# Substitutions in a nanobody against a Rhodoferax metallohydrolase

The target was a D-Ala-D-Ala carboxypeptidase family metallohydrolase from Rhodoferax.

Target sequence: MQLSSHFELNELIVSELAARRGIANDPTPEVIDNLRRLCQSVLEPLRVKLGRPVVITSGYRCAALNSAVGGSPTSHHVLGRAADVLVPGLAPLLVCQTAQQMKLPCVQIIHEFGRWAHLSVGQPGTVPELLTASLAAGKTVYTRGLCHV

Starting nanobody (numbered sequentially, not by an antibody scheme): QVQLQESGGGLVQAGGSLRLSCAASGGILILIAMGWFRQAPGKEREFVAASDLSSSSTYYADSVRGRFTISRDNAKNTVYLEMNSLKPEDTAVYYCAALIGGSYDLSTADDYQFWGQGTQVTVSS

In silico complex, binder last:
Amino acid sequence: MQLSSHFELNELIVSELAARRGIANDPTPEVIDNLRRLCQSVLEPLRVKLGRPVVITSGYRCAALNSAVGGSPTSHHVLGRAADVLVPGLAPLLVCQTAQQMKLPCVQIIHEFGRWAHLSVGQPGTVPELLTASLAAGKTVYTRGLCHV
Amino acid sequence: QVQLQESGGGLVQAGGSLRLSCAASGGILILIAMGWFRQAPGKEREFVAASDLSSSSTYYADSVRGRFTISRDNAKNTVYLEMNSLKPEDTAVYYCAALIGGSYDLSTADDYQFWGQGTQVTVSS
Repeated sequence: MQLSSHFELNELIVSELAARRGIANDPTPEVIDNLRRLCQSVLEPLRVKLGRPVVITSGYRCAALNSAVGGSPTSHHVLGRAADVLVPGLAPLLVCQTAQQMKLPCVQIIHEFGRWAHLSVGQPGTVPELLTASLAAGKTVYTRGLCHV
Repeated sequence: QVQLQESGGGLVQAGGSLRLSCAASGGILILIAMGWFRQAPGKEREFVAASDLSSSSTYYADSVRGRFTISRDNAKNTVYLEMNSLKPEDTAVYYCAALIGGSYDLSTADDYQFWGQGTQVTVSS
């Protein structure tokens, strides 16, 4: 199922951890609608701006899968409103900064662990929360802003 | 499929040294950290060491601090545990673990999503 020109539903729901643990990561119609908005409003414009493929490392996570990956109970991934992405050849921080500079309709833009960009979709005109996740003393901490890790 | 493969275990005399390796392979795997845990017969699995793969930070259990060193080779997706001044109390199966999601504490085994099958380390008197 195509969600947009360059993004299919499967790449937004596939999880190696879900398969390994026998977790059914099946989106509802409402989640599919949210993923479509995410792809059309955030991921496609970002892909056009960067001129490079946007690789989905994690998209929709059902509650069980979200718990298994150590995600927050309030994670936007649980609603189908977020994706963790990589852009080959670009640092994740630069991807986050590009999404911010383009004023994409993101609720959150998070530079996660120096390893990927977390982008969640909101309504047009939304001002995003900007965060950096890192490990401090072996524990996850969030810092305001898009920072180096 | 994501696989973690430990190697380098064996039998060594007290005061000796061993180097364990853990290679990660398979799938698209974005790791935040890799760690070592150990389990002696009749005991719970306990934390040994962890490496934050986004920085140069490393973390150690108090019982091994100063004797064990964790290091990594990002080009090979491999972490190493250099174990020096080994004691009979270090005898255990050593497990490699990988963290792909958020973690509350790198010393907590339940926070890690992938595990190797283990390699035996035996330290004789």

All structures and effects on binding described here were computed, not measured.

Step 1. A33Q in CDR1 was paired with Y104F in CDR3. The binder's A33 had no steady target contact, and its Y104 only grazed target G138 and K139. Predicted binding went down sharply from the starting design, which remained the running best. The variant had no reliable placement on the target. Crowding by the larger glutamine or loss of the tyrosine hydroxyl could have been responsible, but the two were not separated.

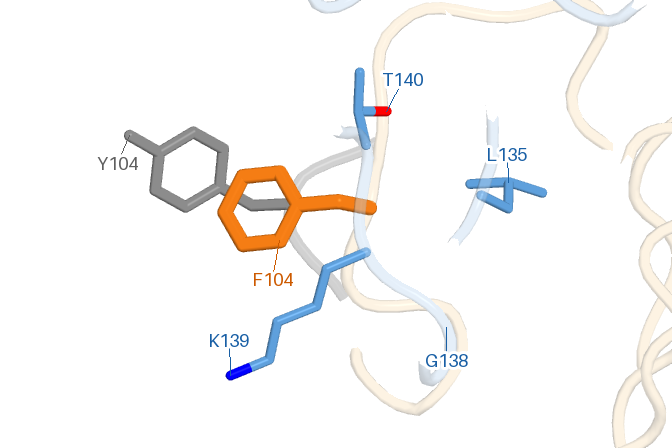
Y104F laid onto the earlier design's pose near target L135, G138, K139 and T140, with the old side chain gray, the new one orange and target residues blue. Each close-up shows one of several predicted models, with close polar atoms joined by dashes; the discussion ignores those that don't recur across predictions.

Step 2. G101L replaced a CDR3 glycine that lightly brushed target V69. The variant was predicted to come out behind the running best and was dropped. Both the new leucine and the binder's I100 packed against V69, so added hydrophobic contact was not enough. The loop may have depended on the backbone freedom of glycine.

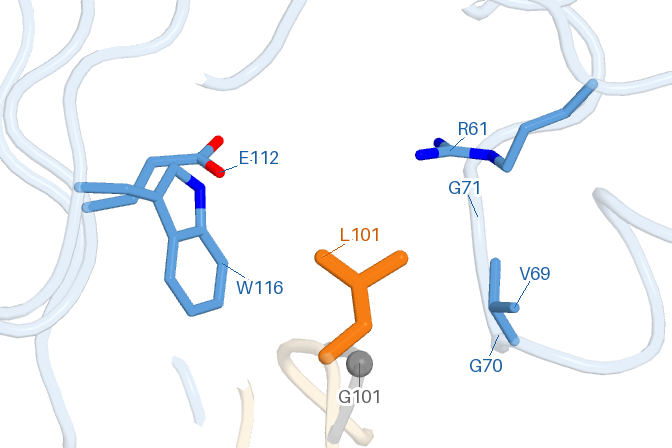
G101L with target R61, V69, G70, G71, E112 and W116.

Step 3. Y59T changed a CDR2 tyrosine that rested against target A137 and G138. Modelled binding dropped steeply, and the tyrosine was kept. No dependable pose emerged. An alanine and a glycine leave the target's backbone exposed, which suits a flat ring, and threonine was probably too short to cover that surface.

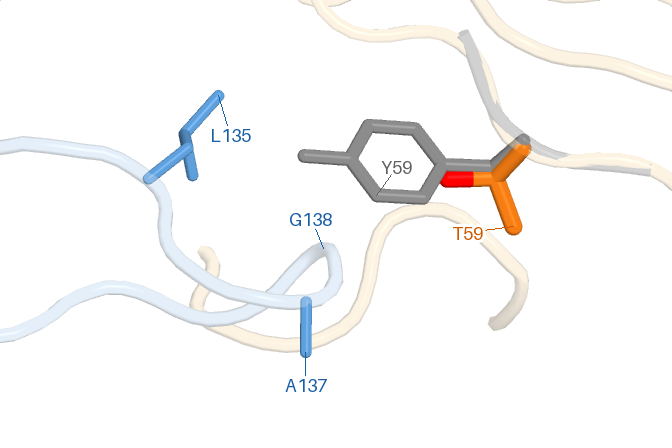
Y59T laid onto the earlier design's pose beside target L135, A137 and G138.

Step 4. Y59E put an acidic side chain in place of the same ring on target A137 and G138. The predicted call was greatly reduced binding, and the running best stood. Again the binder could not be placed with confidence. Glutamate reaches further than threonine but also lacks a broad face, so the missing ring was the simplest explanation for both results.

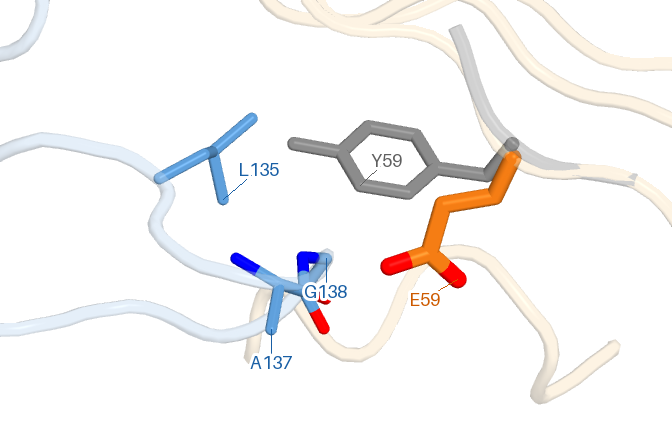
Y59E laid onto the earlier design's pose beside target L135, A137 and G138.

Step 5. L106N and Q113T were made together in CDR3. The binder's L106 packed against target L135 and G138 and paired backbones with G138. Its Q113 lay against target L17 and V69, with a backbone hydrogen bond to R21. Predicted binding went down a long way, and neither substitution was kept. The pose became uncertain. Asparagine made a hydrophobic contact polar and threonine shortened the reach at another patch, and either could have accounted for the loss.

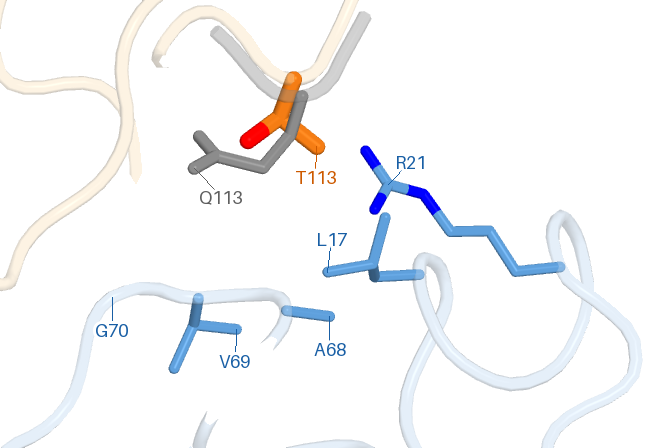
Q113T with target L17, R21, A68, V69 and G70.

Step 6. L31I in CDR1 came with S55G in CDR2. The binder's L31 hydrogen-bonded through its backbone to target R115, while S55 had no lasting contact. The pair came out ahead in the prediction and became the running best. I31 kept the bond, and G55 still made no steady contact. Elsewhere, binder Q1 gained packing on target E16 and binder L29 on target L86, while binder S54 lost its hydrogen bond to the backbone of target F113. The substitutions may have let the loops settle differently, though neither could be credited alone.

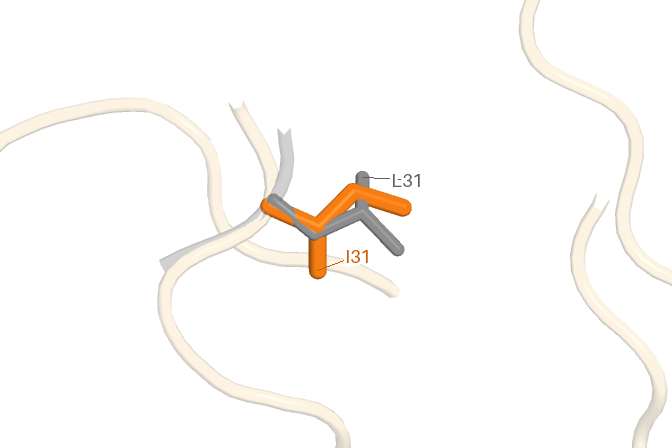
L31I, with no target residue close enough to be drawn.

Step 7. S103N and Q113W both altered CDR3. In the running best, the backbone of binder S103 hydrogen-bonded to target T140. Binder Q113 retained its contacts with target L17, R21 and V69 and also bonded to the backbone of A68. Computed binding dropped heavily, and the pair was discarded. No convincing pose was found. Tryptophan may have been too bulky to stand in for glutamine, but asparagine could also have disturbed the backbone pairing.

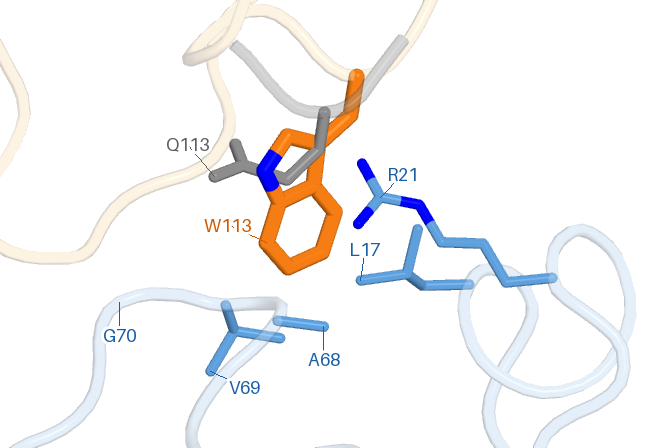
Q113W with target L17, R21, A68, V69 and G70.

Step 8. I32L in CDR1 was combined with S103L in CDR3. The binder's I32 sat against the aromatic target residues F113 and W116, and S103 was bonded to target T140. The predicted call was much weaker binding, so both original residues stayed. L32 kept the aromatic contacts and added target R115. L103 packed on target T140 and Y142, but its backbone now paired with G70 instead of T140. Binder I30 and D105 gained packing, while Q1, L29 and L53 lost contacts. This suggested a shifted fit in which new packing did not repay the lost hydrogen bonds, with the share of each substitution unknown.

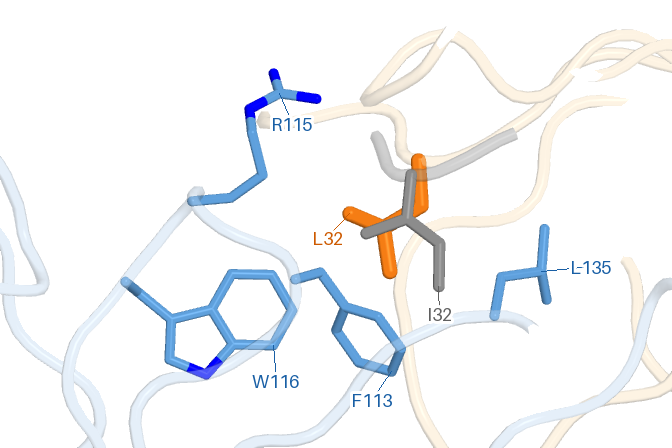
I32L with target F113, R115, W116 and L135.

Step 9. L29F enlarged a CDR1 side chain that packed against target L86. Predicted binding stayed about where it was, and the running best was unchanged. Phenylalanine touched the same leucine and found no new partner. The site seemed to accept either hydrophobic side chain without rewarding extra size.

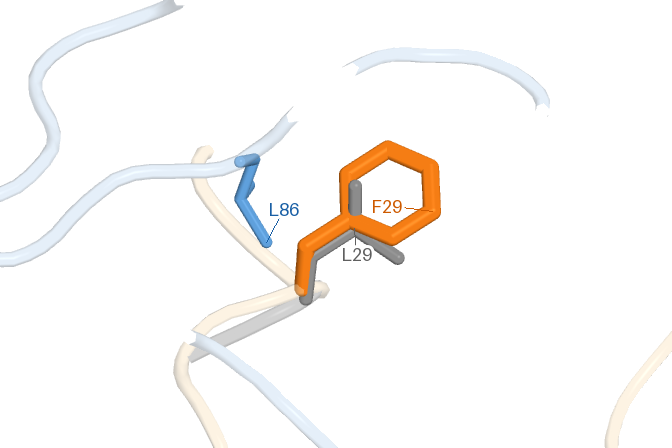
L29F beside target L86.

Step 10. D52Y and L53F introduced neighboring aromatic rings into CDR2. The binder's D52 lay against target L135, and the backbone of L53 hydrogen-bonded to target R115. The variant was predicted to finish far behind the running best and was set aside. It had no trustworthy pose. The added bulk may have crowded the loop against the target, although neither ring was tried alone.

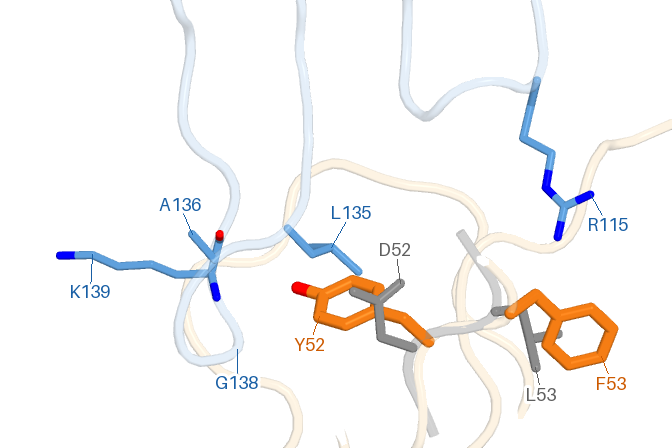
D52Y and L53F laid onto the earlier design's pose near target R115, L135, A136, G138 and K139.

Step 11. Y112M replaced a CDR3 tyrosine that had only a glancing contact with target R21. Modelled binding dropped, and the tyrosine was retained. Methionine was just as marginal at R21, but contacts moved elsewhere. Binder S103 gained a backbone bond to target G70 and binder Y104 to target T140, while binder L53 and Y59 lost their bonds to target R115 and G138, respectively. The ring may therefore have supported the shape of CDR3 more than it gripped the target.

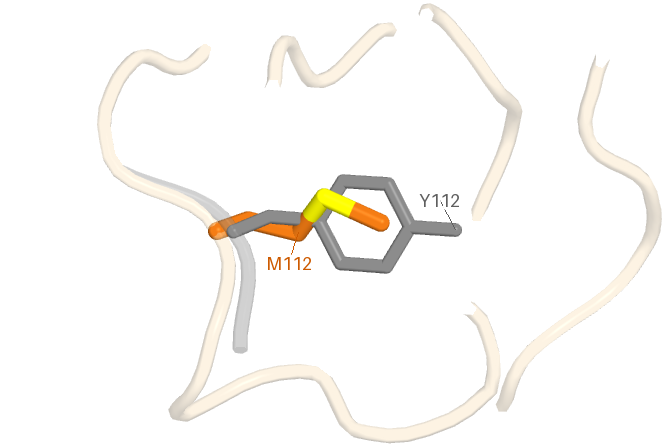
Y112M, with no target residue near enough to be shown.

Step 12. Y104Q was paired with Q113M in CDR3. The binder's Y104 skimmed target G138 and K139, while its Q113 packed on target L17 and V69 and hydrogen-bonded to R21 and A68. The predicted call was a large reduction in binding, and neither was carried forward. Q104 bonded through its backbone to target T140. M113 packed on target L17, A68 and V69 but made none of glutamine's hydrogen bonds, and binder V2 lost its packing on target E16. The missing bonds were a plausible cause, though the pairing left that open.

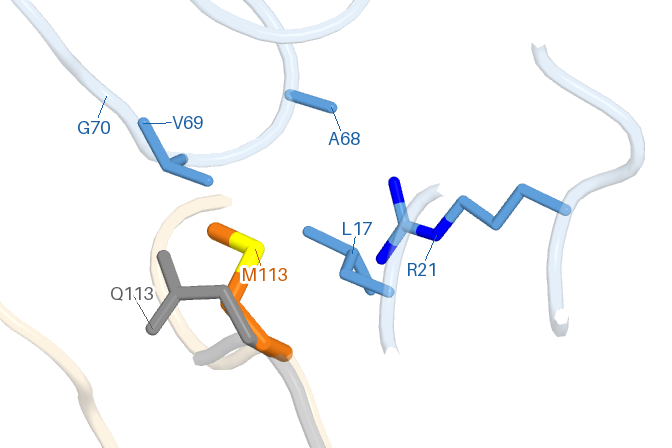
Q113M with target L17, R21, A68, V69 and G70.

Step 13. Y104S, made alone, removed the CDR3 ring that sat loosely by target G138 and K139. Predicted binding went up, and this became the running best. S104 formed a backbone-to-backbone hydrogen bond with target T140, while binder L53 lost its bond to target R115. A small side chain may have let the loop lie more comfortably along the target strand. The new bond was unlikely to be the whole reason, since it also appeared in steps 11 and 12.

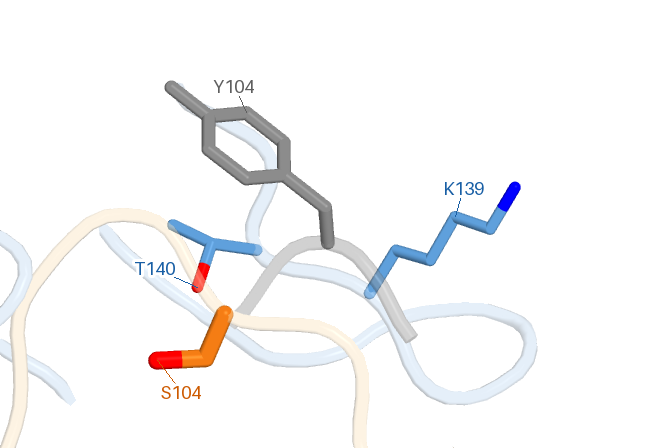
Y104S beside target K139 and T140.

Step 14. L29F was tried again, now in the design carrying S104, where the CDR1 leucine still packed on target L86. It came out roughly level with the running best in the prediction and was not adopted. As in step 9, the ring simply took over the contact with L86, which suggested that leucine already supplied what this patch could use.

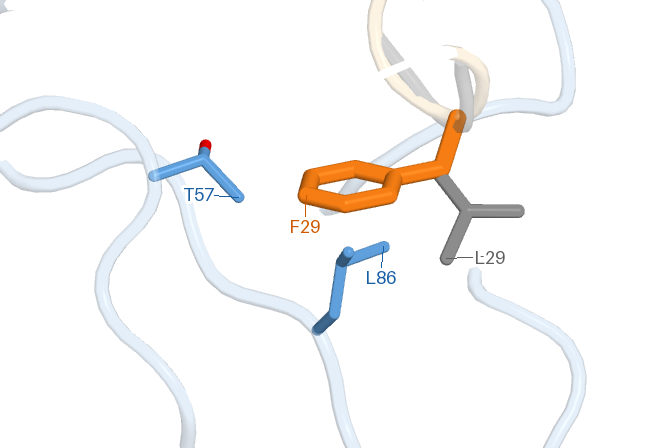
L29F with target T57 and L86.

Step 15. Q113L was made alone in CDR3. The binder's glutamine packed against target L17 and V69 and hydrogen-bonded to the backbone of A68. Computed binding dropped sharply, and glutamine stayed. Leucine held only the V69 contact, and a new backbone bond from binder Q1 to target E16 did not compensate. The site appeared to need a side chain long enough to span the hydrophobic patch, with an amide tip to meet the target's backbone. That also fitted the poor results of the pairs containing threonine, tryptophan or methionine here.

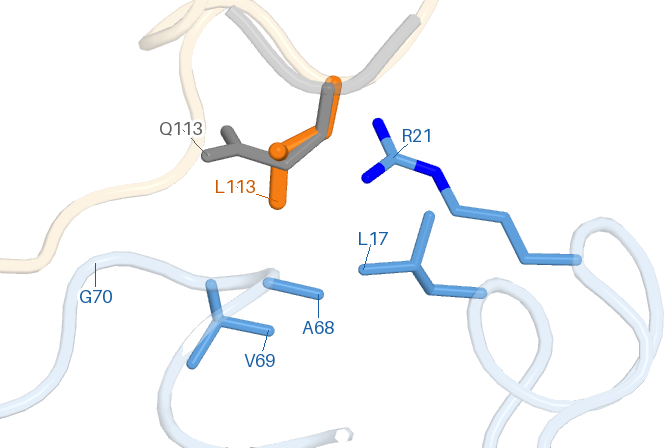
Q113L with target L17, R21, A68, V69 and G70.

Step 16. D52I exchanged the CDR2 aspartate lying against target L135 for a hydrophobic residue. The predicted call was reduced binding, and the running best held. Isoleucine packed on L135, as binder L99 now did, but binder L106 lost that contact and binder S54 lost its packing on target F113. Binder Y59 and S103 gained hydrogen bonds to the backbone of target A137 and T140, respectively. The branched side chain may have displaced useful packing in a tight space.

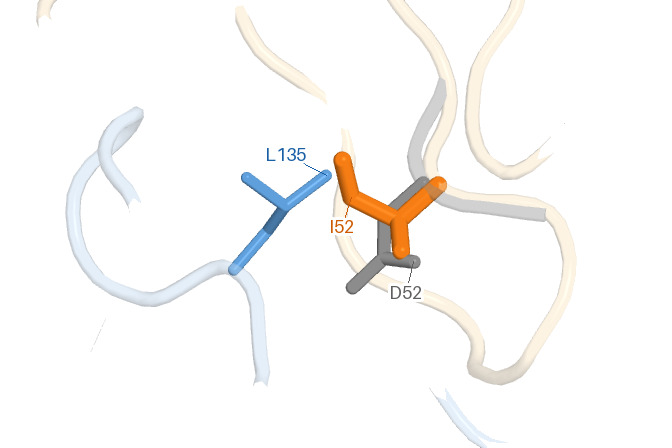
D52I beside target L135.

Step 17. D52G removed the side chain of the same CDR2 aspartate against target L135. Predicted binding went up, and the variant became the running best. Glycine hardly touched L135. Binder S103 gained a backbone bond with target T140, while binder S54 lost its packing on target F113 and binder Y59 its bond to target G138. The S103 and S54 changes had also occurred with isoleucine, so they did not explain the difference. Relief of crowding beside L135 was a likelier reason, consistent with the results for isoleucine and the tyrosine-containing pair.

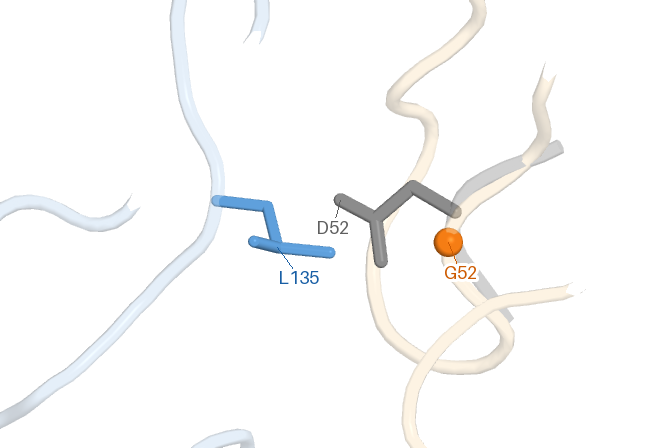
D52G beside target L135.

The best design overall carried L31I, D52G, S55G and Y104S. It was predicted to bind far better than the starting nanobody, with a confidently modelled interface.

Final sequence: QVQLQESGGGLVQAGGSLRLSCAASGGILIIIAMGWFRQAPGKEREFVAASGLSGSSTYYADSVRGRFTISRDNAKNTVYLEMNSLKPEDTAVYYCAALIGGSSDLSTADDYQFWGQGTQVTVSS

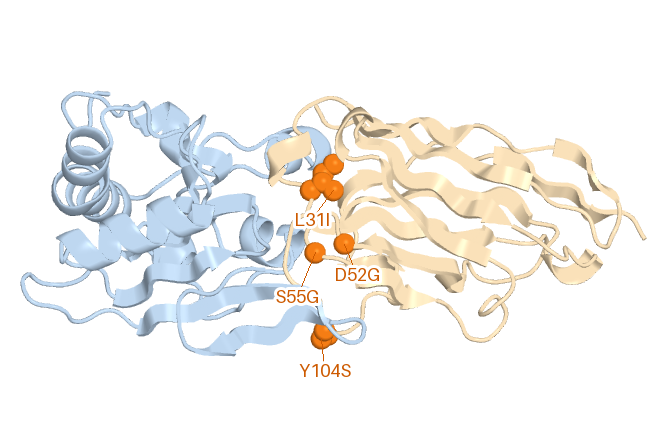
The final complex, with the target pale blue, the binder pale orange and the side chains that differ from the start as orange spheres.

The predictions favored a binder that held several patches of this target at once. At the target's helices, binder Q113 supplied a long, amide-tipped side chain that packed on L17 and V69 and bonded to A68, while its backbone bonded to R21. Binder F114 packed on target L17 and R20, binder I100 on V69, and the binder's N-terminus met E16 and R20. Along target residues 135 to 140, the favored arrangement was an aromatic ring at binder position 59, with binder S103 and L106 pairing backbones with T140 and G138. In CDR1, hydrophobic side chains suited the target: I32 lay on F113 and W116, and leucine or phenylalanine at 29 lay on L86. The backbones of binder I28 and I31 bonded to target R115.

Around those anchors, the predictions favored small residues, namely glycine at binder positions 52 and 101 and serine at 104. They also favored keeping Y112 despite its slight contact, and accepted I31 and G55 as a pair. They went against replacing Y59 or Q113, and against adding hydrophobic bulk at 52 or 101 simply because a hydrophobic target residue lay nearby.